# Substitutions in a minibinder against RmuC

The target was the DNA anti-recombination protein RmuC from Rhizorhapis.

Target sequence: MKRLIAKRERVVRARRVQHLLASVETARAQNEASALEDNARRVSSVRAELYITDQFTSGAQLASLRELAGRLEQAGRHLDGAIYDAHKRVEQRETELRLANRDKEIAERLKEKAARALAEQMEARLQSLPRHKRSALLGDV

Starting binder: MRRLRRAARRFKRSFKRFSKSIDALIRRAKRRARRAASSGGDDDSSRRRANSILRLIRKAYRLMKSITKSMVIIAESEDDYDRRRRRR

Predicted complex (target, then binder):
Amino acid sequence: MKRLIAKRERVVRARRVQHLLASVETARAQNEASALEDNARRVSSVRAELYITDQFTSGAQLASLRELAGRLEQAGRHLDGAIYDAHKRVEQRETELRLANRDKEIAERLKEKAARALAEQMEARLQSLPRHKRSALLGDV
Amino acid sequence: MRRLRRAARRFKRSFKRFSKSIDALIRRAKRRARRAASSGGDDDSSRRRANSILRLIRKAYRLMKSITKSMVIIAESEDDYDRRRRRR
């Protein structure tokens, strides 16, 4: 019985580690998605500045600004795809976190069940003993 | 998941090539700003405009570098996740 409780405790510790790791992975995915969204906002801002500057620029400087604006537009399109992919990754990590939390809760309940079963077993043993032996066992509590 | 990993690797390669193109653009803009500063000691407006354009191009360069870094991080994170998932 005490060996079963020790085995259950080892499983609980493993599930708590797995839950923690899933939480870290979720936070990492959220930060990565947030960084891409921040970059997309900055792309829009810099493109707006280029548009304003373009209106009073000419010659070879204008050609350089238009080339840069085109590259930023292309980067914006790539970012849109990456943001979609990053959000799908966040959803996947959140699902795994929910599953890891469920597994942790199951392991905790199984340990609690084993602990209650041991307590009931010990109570039954004490009630089946002669009185003087019962007192000797309780003296250790 | 397979689709996300493949797309992330494609973005990584695409942004690497794109980042190199931006370096050439920045070098050209730096040379242009230096020429405007040394030849035009007579017009503050022209000098201020050249410096403003260079600042804008440098801002765009740093942004593209940040985008490239973010895409590399995502591609590596996806590869690591796939390896761990296959071992479960």
């Amino acid at each position: 019985m005490k060996r079963l409780i020790a085995k259950r405790e080892r499983v609980v510790r493993a599930r708590r580690v797995q839950h923690l790791l899933a939480s870290v992975e979720t936070a990492r995915a959220q930060n990565e998605a947030s960084a891409l969204e921040d970059n997309a906002r900055r792309v829009s801002s810099v493109r707006a500045e280029l548009y304003i500057t373009d209106q009073f620029t000419s010659g070879a400087q204008l050609a350089s600004l238009r080339e840069l604006a085109g590259r930023l537009e292309q980067a914006g399109r790539h970012l849109d795809g990456a943001i979609y992919d990053a959000h799908k990754r966040v959803e996947q990590r959140e699902t795994e976190l929910r599953l890891a939390n469920r597994d942790k809760e199951i392991a905790e309940r199984l340990k609690e069940k084993a602990a209650r079963a041991l307590a009931e077993q010990m109570e039954a043993r004490l009630q089946s003993l002669p009185r003087h032996k019962r007192s000797a066992l309780l003296g250790d509590v | 998941m397979r689709r996300l990993r493949r797309a992330a690797r494609r973005f990584k390669r695409s942004f690497k090539r794109f980042s190199k193109s931006i370096d050439a653009l920045i070098r050209r803009a730096k040379r242009r700003a230096r020429r405007a500063a040394s030849s035009g000691g007579d017009d503050d407006s022209s000098r201020r405009r050249a410096n403003s354009i260079l600042r804008l191009i440098r801002k765009a360069y740093r942004l593209m570098k940040s985008i490239t870094k973010s895409m590399v991080i995502i591609a590596e994170s996806e590869d690591d996740y796939d390896r761990r998932r296959r071992r479960r």

Nothing here was measured: all structures and outcomes are computed predictions.

## K20A

With K20A, the binder's predicted hold on the target was essentially unchanged. Position 20, on the binder's first helix, made no steady target contact as lysine or alanine. Binder Ser21 lost its hydrogen bond to target Arg71 at no evident cost, and the starting design remained the running best.

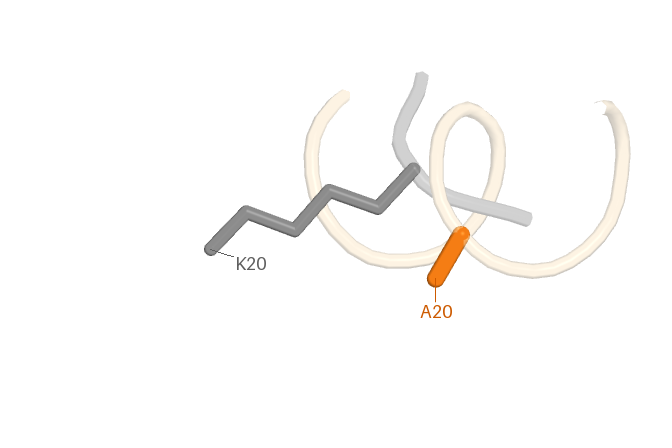
K20A, with the old side chain gray and the new one orange; target residues, blue in close-ups, are too distant to appear. In every panel, a dashed line is a polar contact in that particular model; the description keeps to bonds found in a majority of the models.

## S14T/R85E

As a variant of the running best, S14T/R85E was predicted to bind about equally well. Binder position 14 went from grazing target His78 to grazing Gln74. On the binder's second helix, Glu85 gave up arginine's faint contact with target Gln92 and Glu96, so little was at stake.

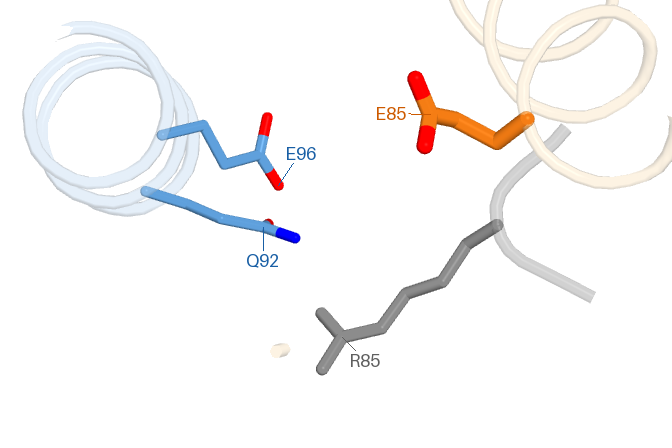
R85E beside target Gln92 and Glu96.

## A7K

The prediction marked A7K as probably a neutral change. Binder Ala7 had only brushed target Asp85, whereas the longer, positive lysine formed a salt bridge with it. Exposed charge pairs often barely repay the cost of shedding water, which may have applied here.

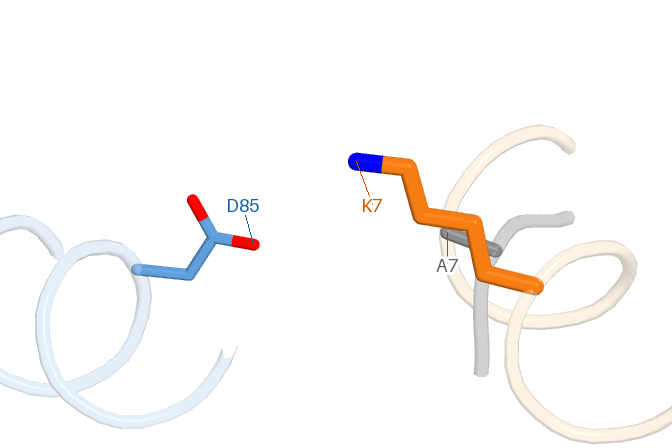
A7K beside target Asp85.

## A60L/S70Y

With A60L/S70Y, the modelled hold loosened. On the second helix, binder Leu60 kept alanine's contact with target Leu68 and reached Leu72, which binder Met64 stopped touching. Binder Tyr70 lay against target Ala35, abandoning serine's packing with Leu36 and hydrogen bond to Asn39. Either enlargement could have disturbed a close fit.

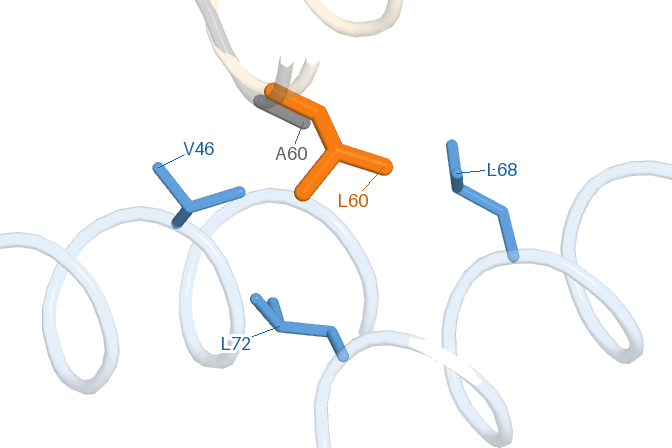
A60L among target Val46, Leu68 and Leu72.

## F18W/A50H

The F18W/A50H candidate was computed to be about as effective as the running best. Binder Trp18 retained phenylalanine's contact with target Arg71 and extended to Leu68. Binder His50 hydrogen-bonded to target Gln61, which alanine had scarcely reached, and binder Ser21 gained a hydrogen bond to target Glu67. The added contacts brought no net benefit.

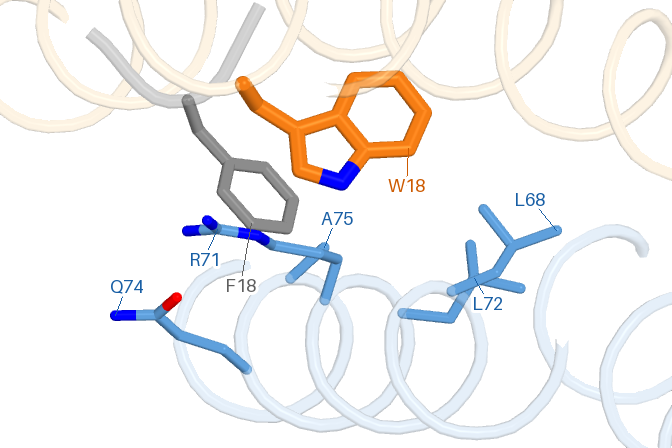
F18W with target Leu68, Arg71, Leu72, Gln74 and Ala75.

## L63F

L63F came out as probably a worse binder in the prediction. Binder Leu63, midway along the second helix, had nestled against target Asn39, Arg42, Val43 and Val46; phenylalanine kept only Arg42 and Val46. Binder Arg17 also ended up near the similarly charged target Arg71. The rigid ring may have been too bulky for this site.

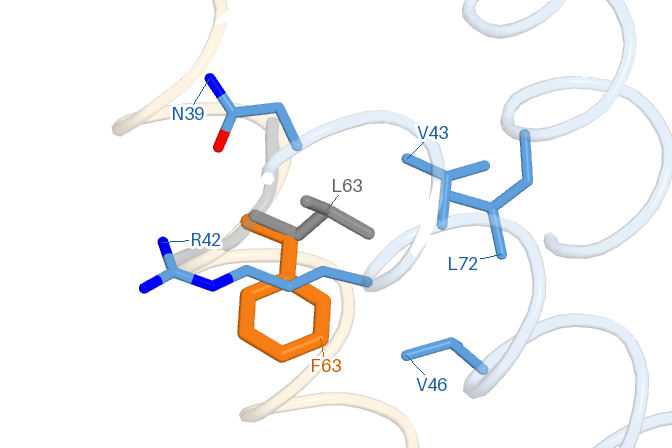
L63F with target Asn39, Arg42, Val43, Val46 and Leu72.

## A7K/F18D

With A7K/F18D, the predicted hold tightened, and this candidate became the running best. Binder Asp18 still rested against target Arg71, as phenylalanine had, but added a salt bridge. Binder Lys7 paired with target Asp85 and hydrogen-bonded to the Gly81 backbone, while binder Ser66 gained a hydrogen bond to target Arg42.

Since A7K alone had been neutral, the gain seemed to require the aspartate's complementary charge, either by itself or together with the lysine.

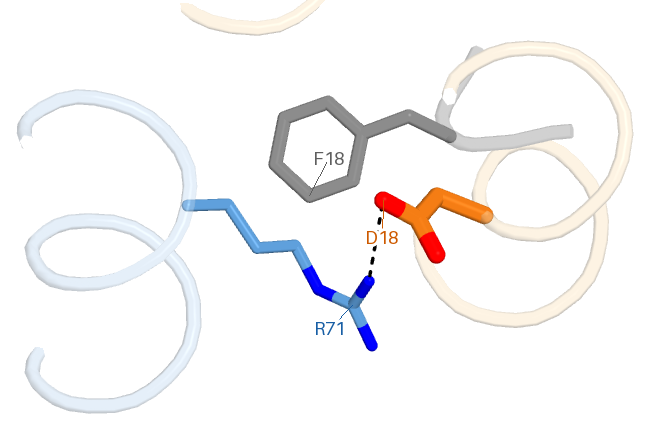
F18D beside target Arg71.

## L56K

Added to the new running best, L56K gave an equally effective predicted binder. Binder Leu56 had touched target Glu49, Leu50 and Thr53. Lysine stayed against target Glu49 and hydrogen-bonded to its backbone and that of Ile52, while binder Arg49 formed a salt bridge with target Asp54. Polar gains apparently balanced lost packing, and the substitution was not kept.

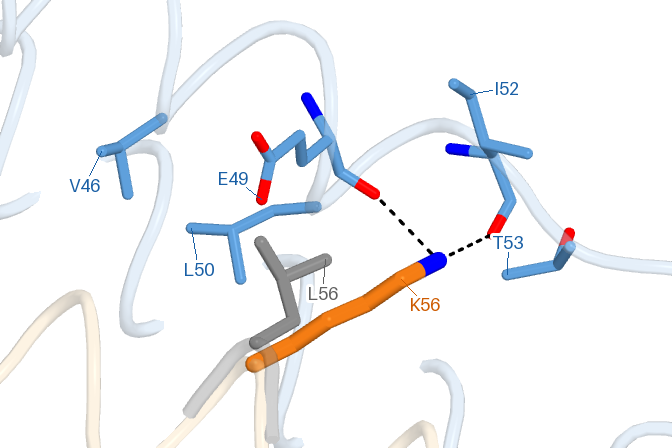
L56K with target Val46, Glu49, Leu50, Ile52 and Thr53.

## F11G/I22E

The computed verdict on F11G/I22E was probably weaker binding. On the first helix, binder Phe11 had covered target Ala75 and His78, and binder Ile22 had met target Leu68 and Arg71. Neither replacement held a steady contact. Glycine removes the side chain and tends to destabilize helices, while glutamate is a poor partner for leucine, so either could have been responsible.

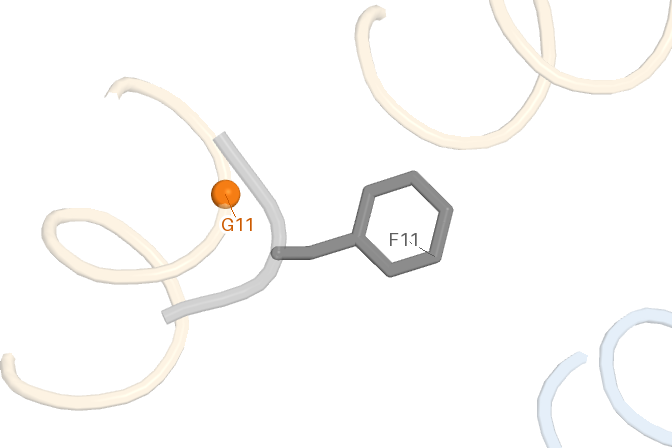
F11G, with no target residue near enough to be drawn.

## I22F

With I22F, the modelled grip tightened, and the substitution joined A7K/F18D in the running best. Binder Phe22 had the same target partners as isoleucine, Leu68 and Arg71, but its broad ring plausibly fitted better against the leucine and the arginine's flat, charged end. Elsewhere, binder Met64 and Met71 gained packing against target Ala75 and Leu36 respectively, although binder Ile57 left target Leu68.

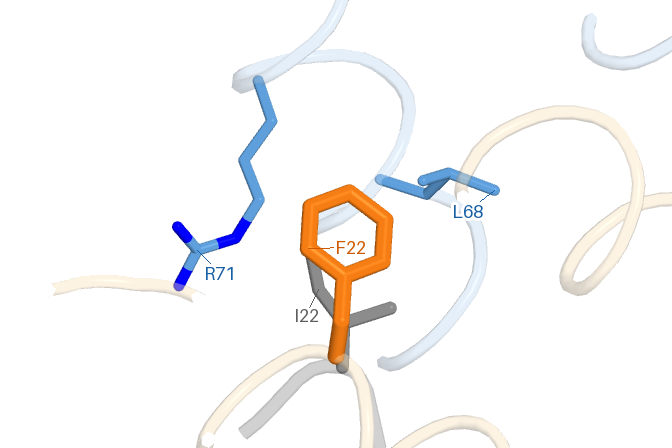
I22F beside target Leu68 and Arg71.

## L4D/K69R

As a variant of the running best, L4D/K69R was expected to bind more weakly. Leu4, near the binder's amino terminus, had lain across target Ala82, Asp85, Ala86 and Arg89; aspartate merely skimmed Arg89. Binder position 69 had no steady target contact in either form. Lost leucine packing was therefore the likelier cause, though it was not tested separately.

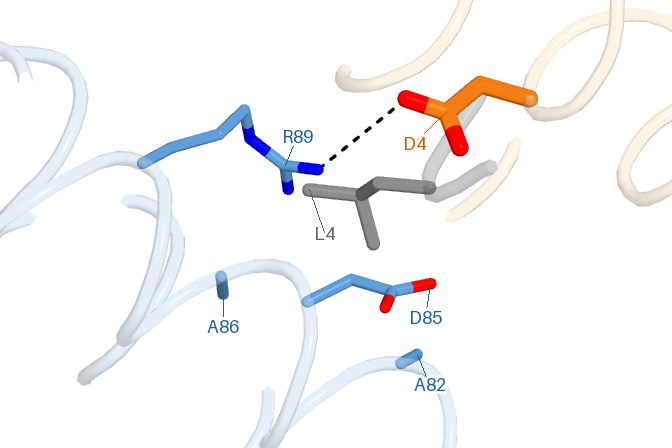
L4D with target Ala82, Asp85, Ala86 and Arg89.

## R32E

R32E was flagged by the prediction as probably a far worse binder. Late in the first helix, binder Arg32 had leaned on target Ala60 and Gln61, and glutamate kept only Ala60. At the helix's other end, binder Leu4 lost target Ala82 and Ala86, and binder Lys7 lost its bond to the target's Gly81 backbone. Charge reversal may have shifted the whole helix; the local contacts alone did not explain so large a drop.

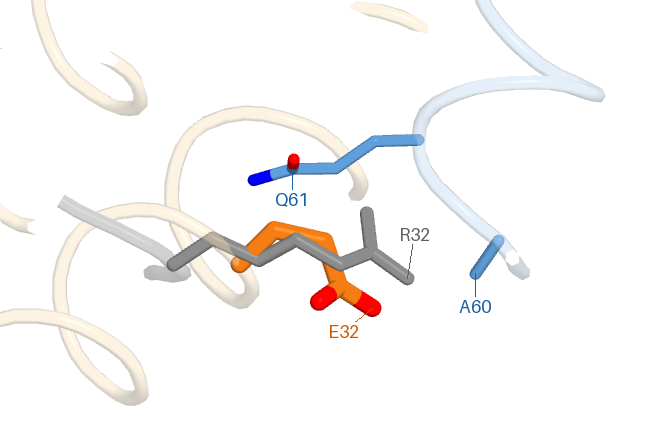
R32E beside target Ala60 and Gln61.

## F11H/R49Q

With F11H/R49Q, the computed hold grew firmer, and both substitutions entered the running best. Binder His11 traded phenylalanine's contacts with target Ala75 and His78 for packing against Ala82 and a hydrogen bond to Asp85. Binder Phe15 took over the vacated patch, and binder Leu4 moved from target Ala82, Asp85 and Ala86 to Lys88.

On the second helix, binder Gln49 hydrogen-bonded to the backbone of target Phe56, a residue that arginine had only grazed. Either new bond, or the repacking, could have supplied the gain.

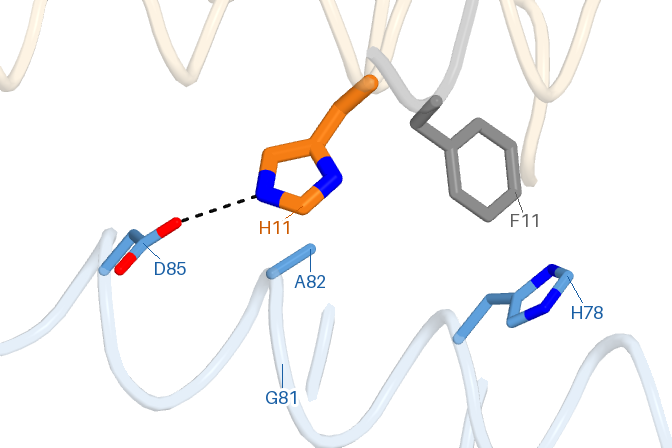
F11H with target His78, Gly81, Ala82 and Asp85.

## L25E/L56A

The L25E/L56A candidate roughly matched the running best in predicted binding. Like leucine, binder Glu25 lay against target Glu67 and Arg71, but its salt bridge to the arginine came with a like charge nearby. Binder Ala56 kept target Glu49 and lost Leu50, while binder Ile53 and Ile57 picked up target Leu65. These effects may have cancelled.

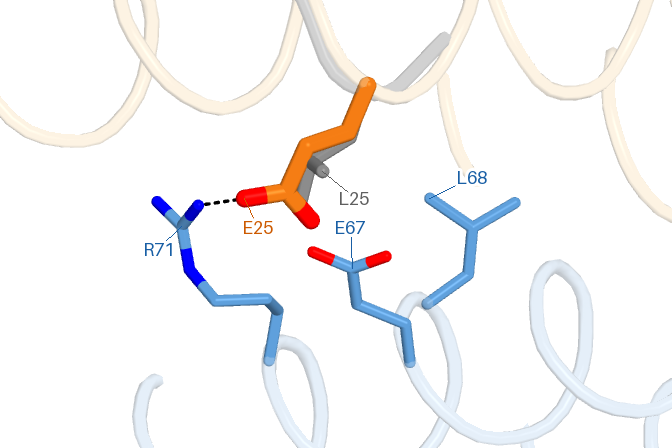
L25E with target Glu67, Leu68 and Arg71.

## R9K/S77N

R9K/S77N registered as probably neutral for computed binding. Binder position 9 had no lasting target contact before or after. Late in the second helix, binder Asn77 preserved serine's hydrogen bond to target Glu32 and added packing and a backbone-mediated hydrogen bond to target Arg28. Binder Glu78, however, approached the negative target Glu32, possibly offsetting any benefit.

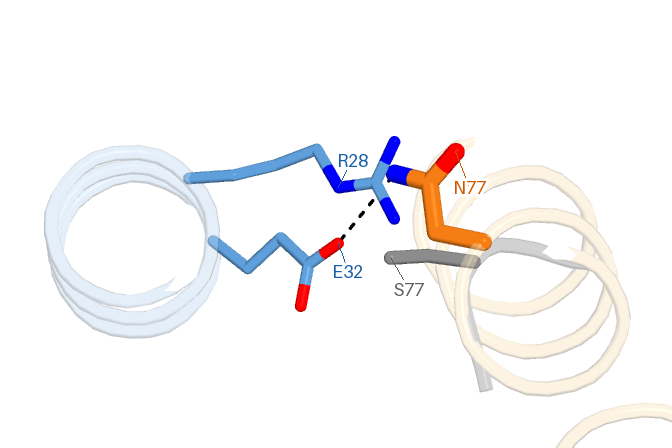
S77N beside target Arg28 and Glu32.

## R32K/L63Q

With R32K/L63Q, the predicted hold stayed about the same. Binder Lys32 lost arginine's hydrogen bond to target Ser64 and only brushed the surface. Set beside R32E, this suggested that charge mattered more there than exact contacts, although the accompanying substitution could have masked a loss.

Binder Gln63 gave up leucine's contact with target Val46 but stayed against Arg42 and Val43, and its amide allowed hydrogen bonds to target Asn39 and Arg42.

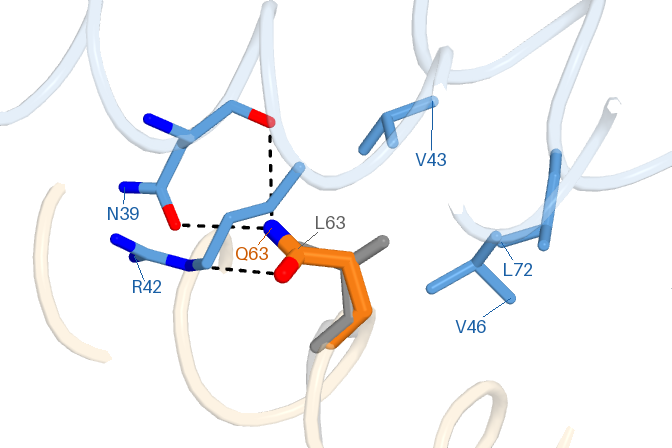
L63Q with target Asn39, Arg42, Val43, Val46 and Leu72.

## S77N

On its own, S77N was modelled as binding about as well as the running best. Binder Asn77 again kept serine's hydrogen bond to target Glu32 and reached Arg28. Either small polar side chain apparently served, and serine was retained.

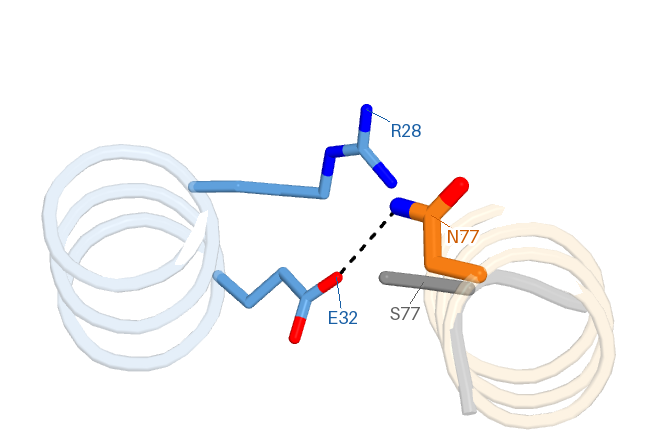
S77N with target Arg28 and Glu32.

## I26W/E78N

The prediction labelled I26W/E78N a probable loss of affinity. Binder Ile26 had touched target Leu68, whereas the bulkier tryptophan found no steady partner. Binder Glu78 had formed salt bridges with target Arg89 and Arg93, and neutral asparagine managed only a hydrogen bond to Arg93. Lost hydrophobic packing and lost charge pairing were both plausible causes.

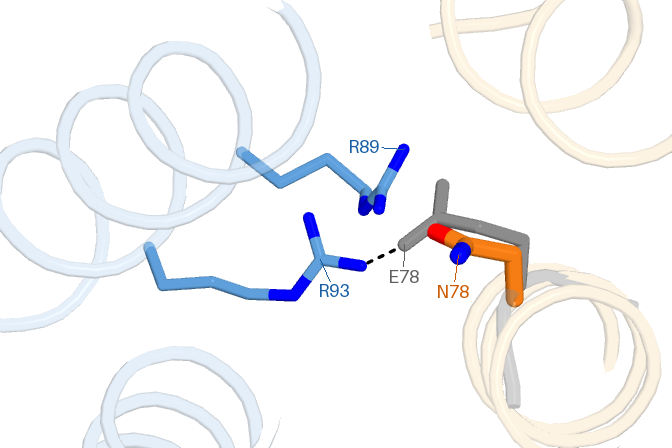
E78N beside target Arg89 and Arg93.

## L63I

With L63I, the modelled hold was effectively unchanged. Binder Ile63 kept target Arg42 but lost leucine's contacts with Val43 and Val46, while binder Ile53 and Ala60 gained target Leu65 and Leu68 respectively. Because isoleucine shed contacts without penalty, phenylalanine's earlier setback more likely reflected its bulk than missing contacts alone.

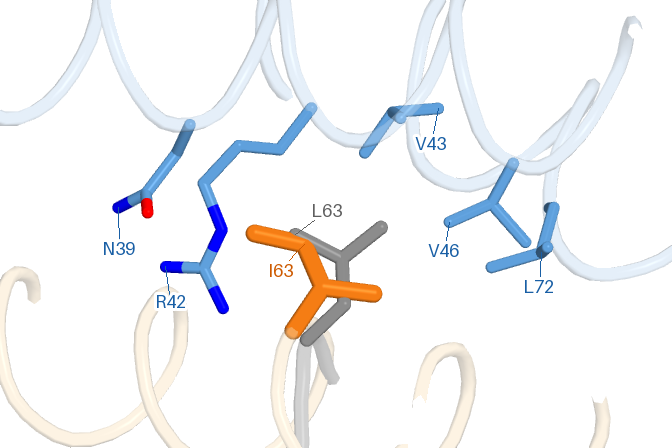
L63I with target Asn39, Arg42, Val43, Val46 and Leu72.

## The resulting design

The overall best carried A7K/F11H/F18D/I22F/R49Q. It was predicted to bind far better than the starting design, with a confidently modelled interface.

Final binder: MRRLRRKARRHKRSFKRDSKSFDALIRRAKRRARRAASSGGDDDSSRRQANSILRLIRKAYRLMKSITKSMVIIAESEDDYDRRRRRR

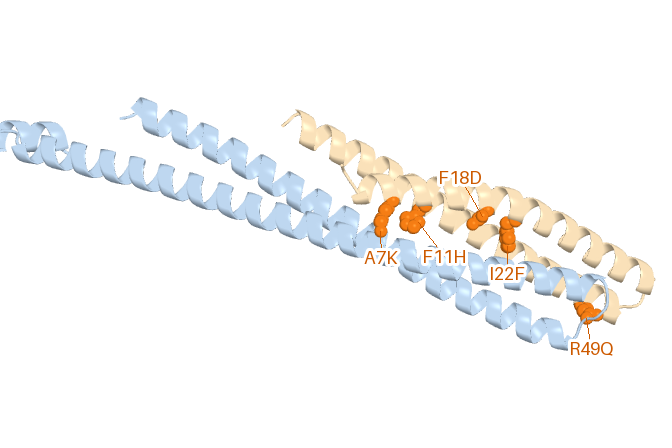
The final complex, with the target pale blue, the binder pale orange and the side chains that differ from the start as orange spheres.

## What this target wants from a binder

On the binder's first helix, the predictions favored aspartate at 18 and phenylalanine at 22, both next to target Arg71, with the ring also covering Leu68 and Leu72. Binder Lys7 and His11 engaged target Asp85, although neither was shown to help alone. Hydrophobic binder residues completed this face: Leu4 against target Lys88 and Arg89, Phe15 against target Ala75, His78 and Leu79, and Ile26 against target Leu68. A positive side chain appeared preferable at binder position 32.

On the second helix, the favored design placed glutamine at 49 by the target's Phe56 backbone, serines at 66 and 70 by target Asn39, and glutamate at 78 by target Arg89 and Arg93. Binder position 63 accepted medium-sized side chains, and 77 accepted serine or asparagine.

The predictions argued most strongly against glutamate at binder position 32, and also against phenylalanine at 63. From paired substitutions, with less certain blame, they disfavored enlarging binder positions 60 and 70, stripping the packing from 4, 11 or 22, and combining tryptophan at 26 with a neutral residue at 78. Extra contacts often left predicted binding unchanged, so matching the local shape and charge appeared to matter more than simply touching more of the target.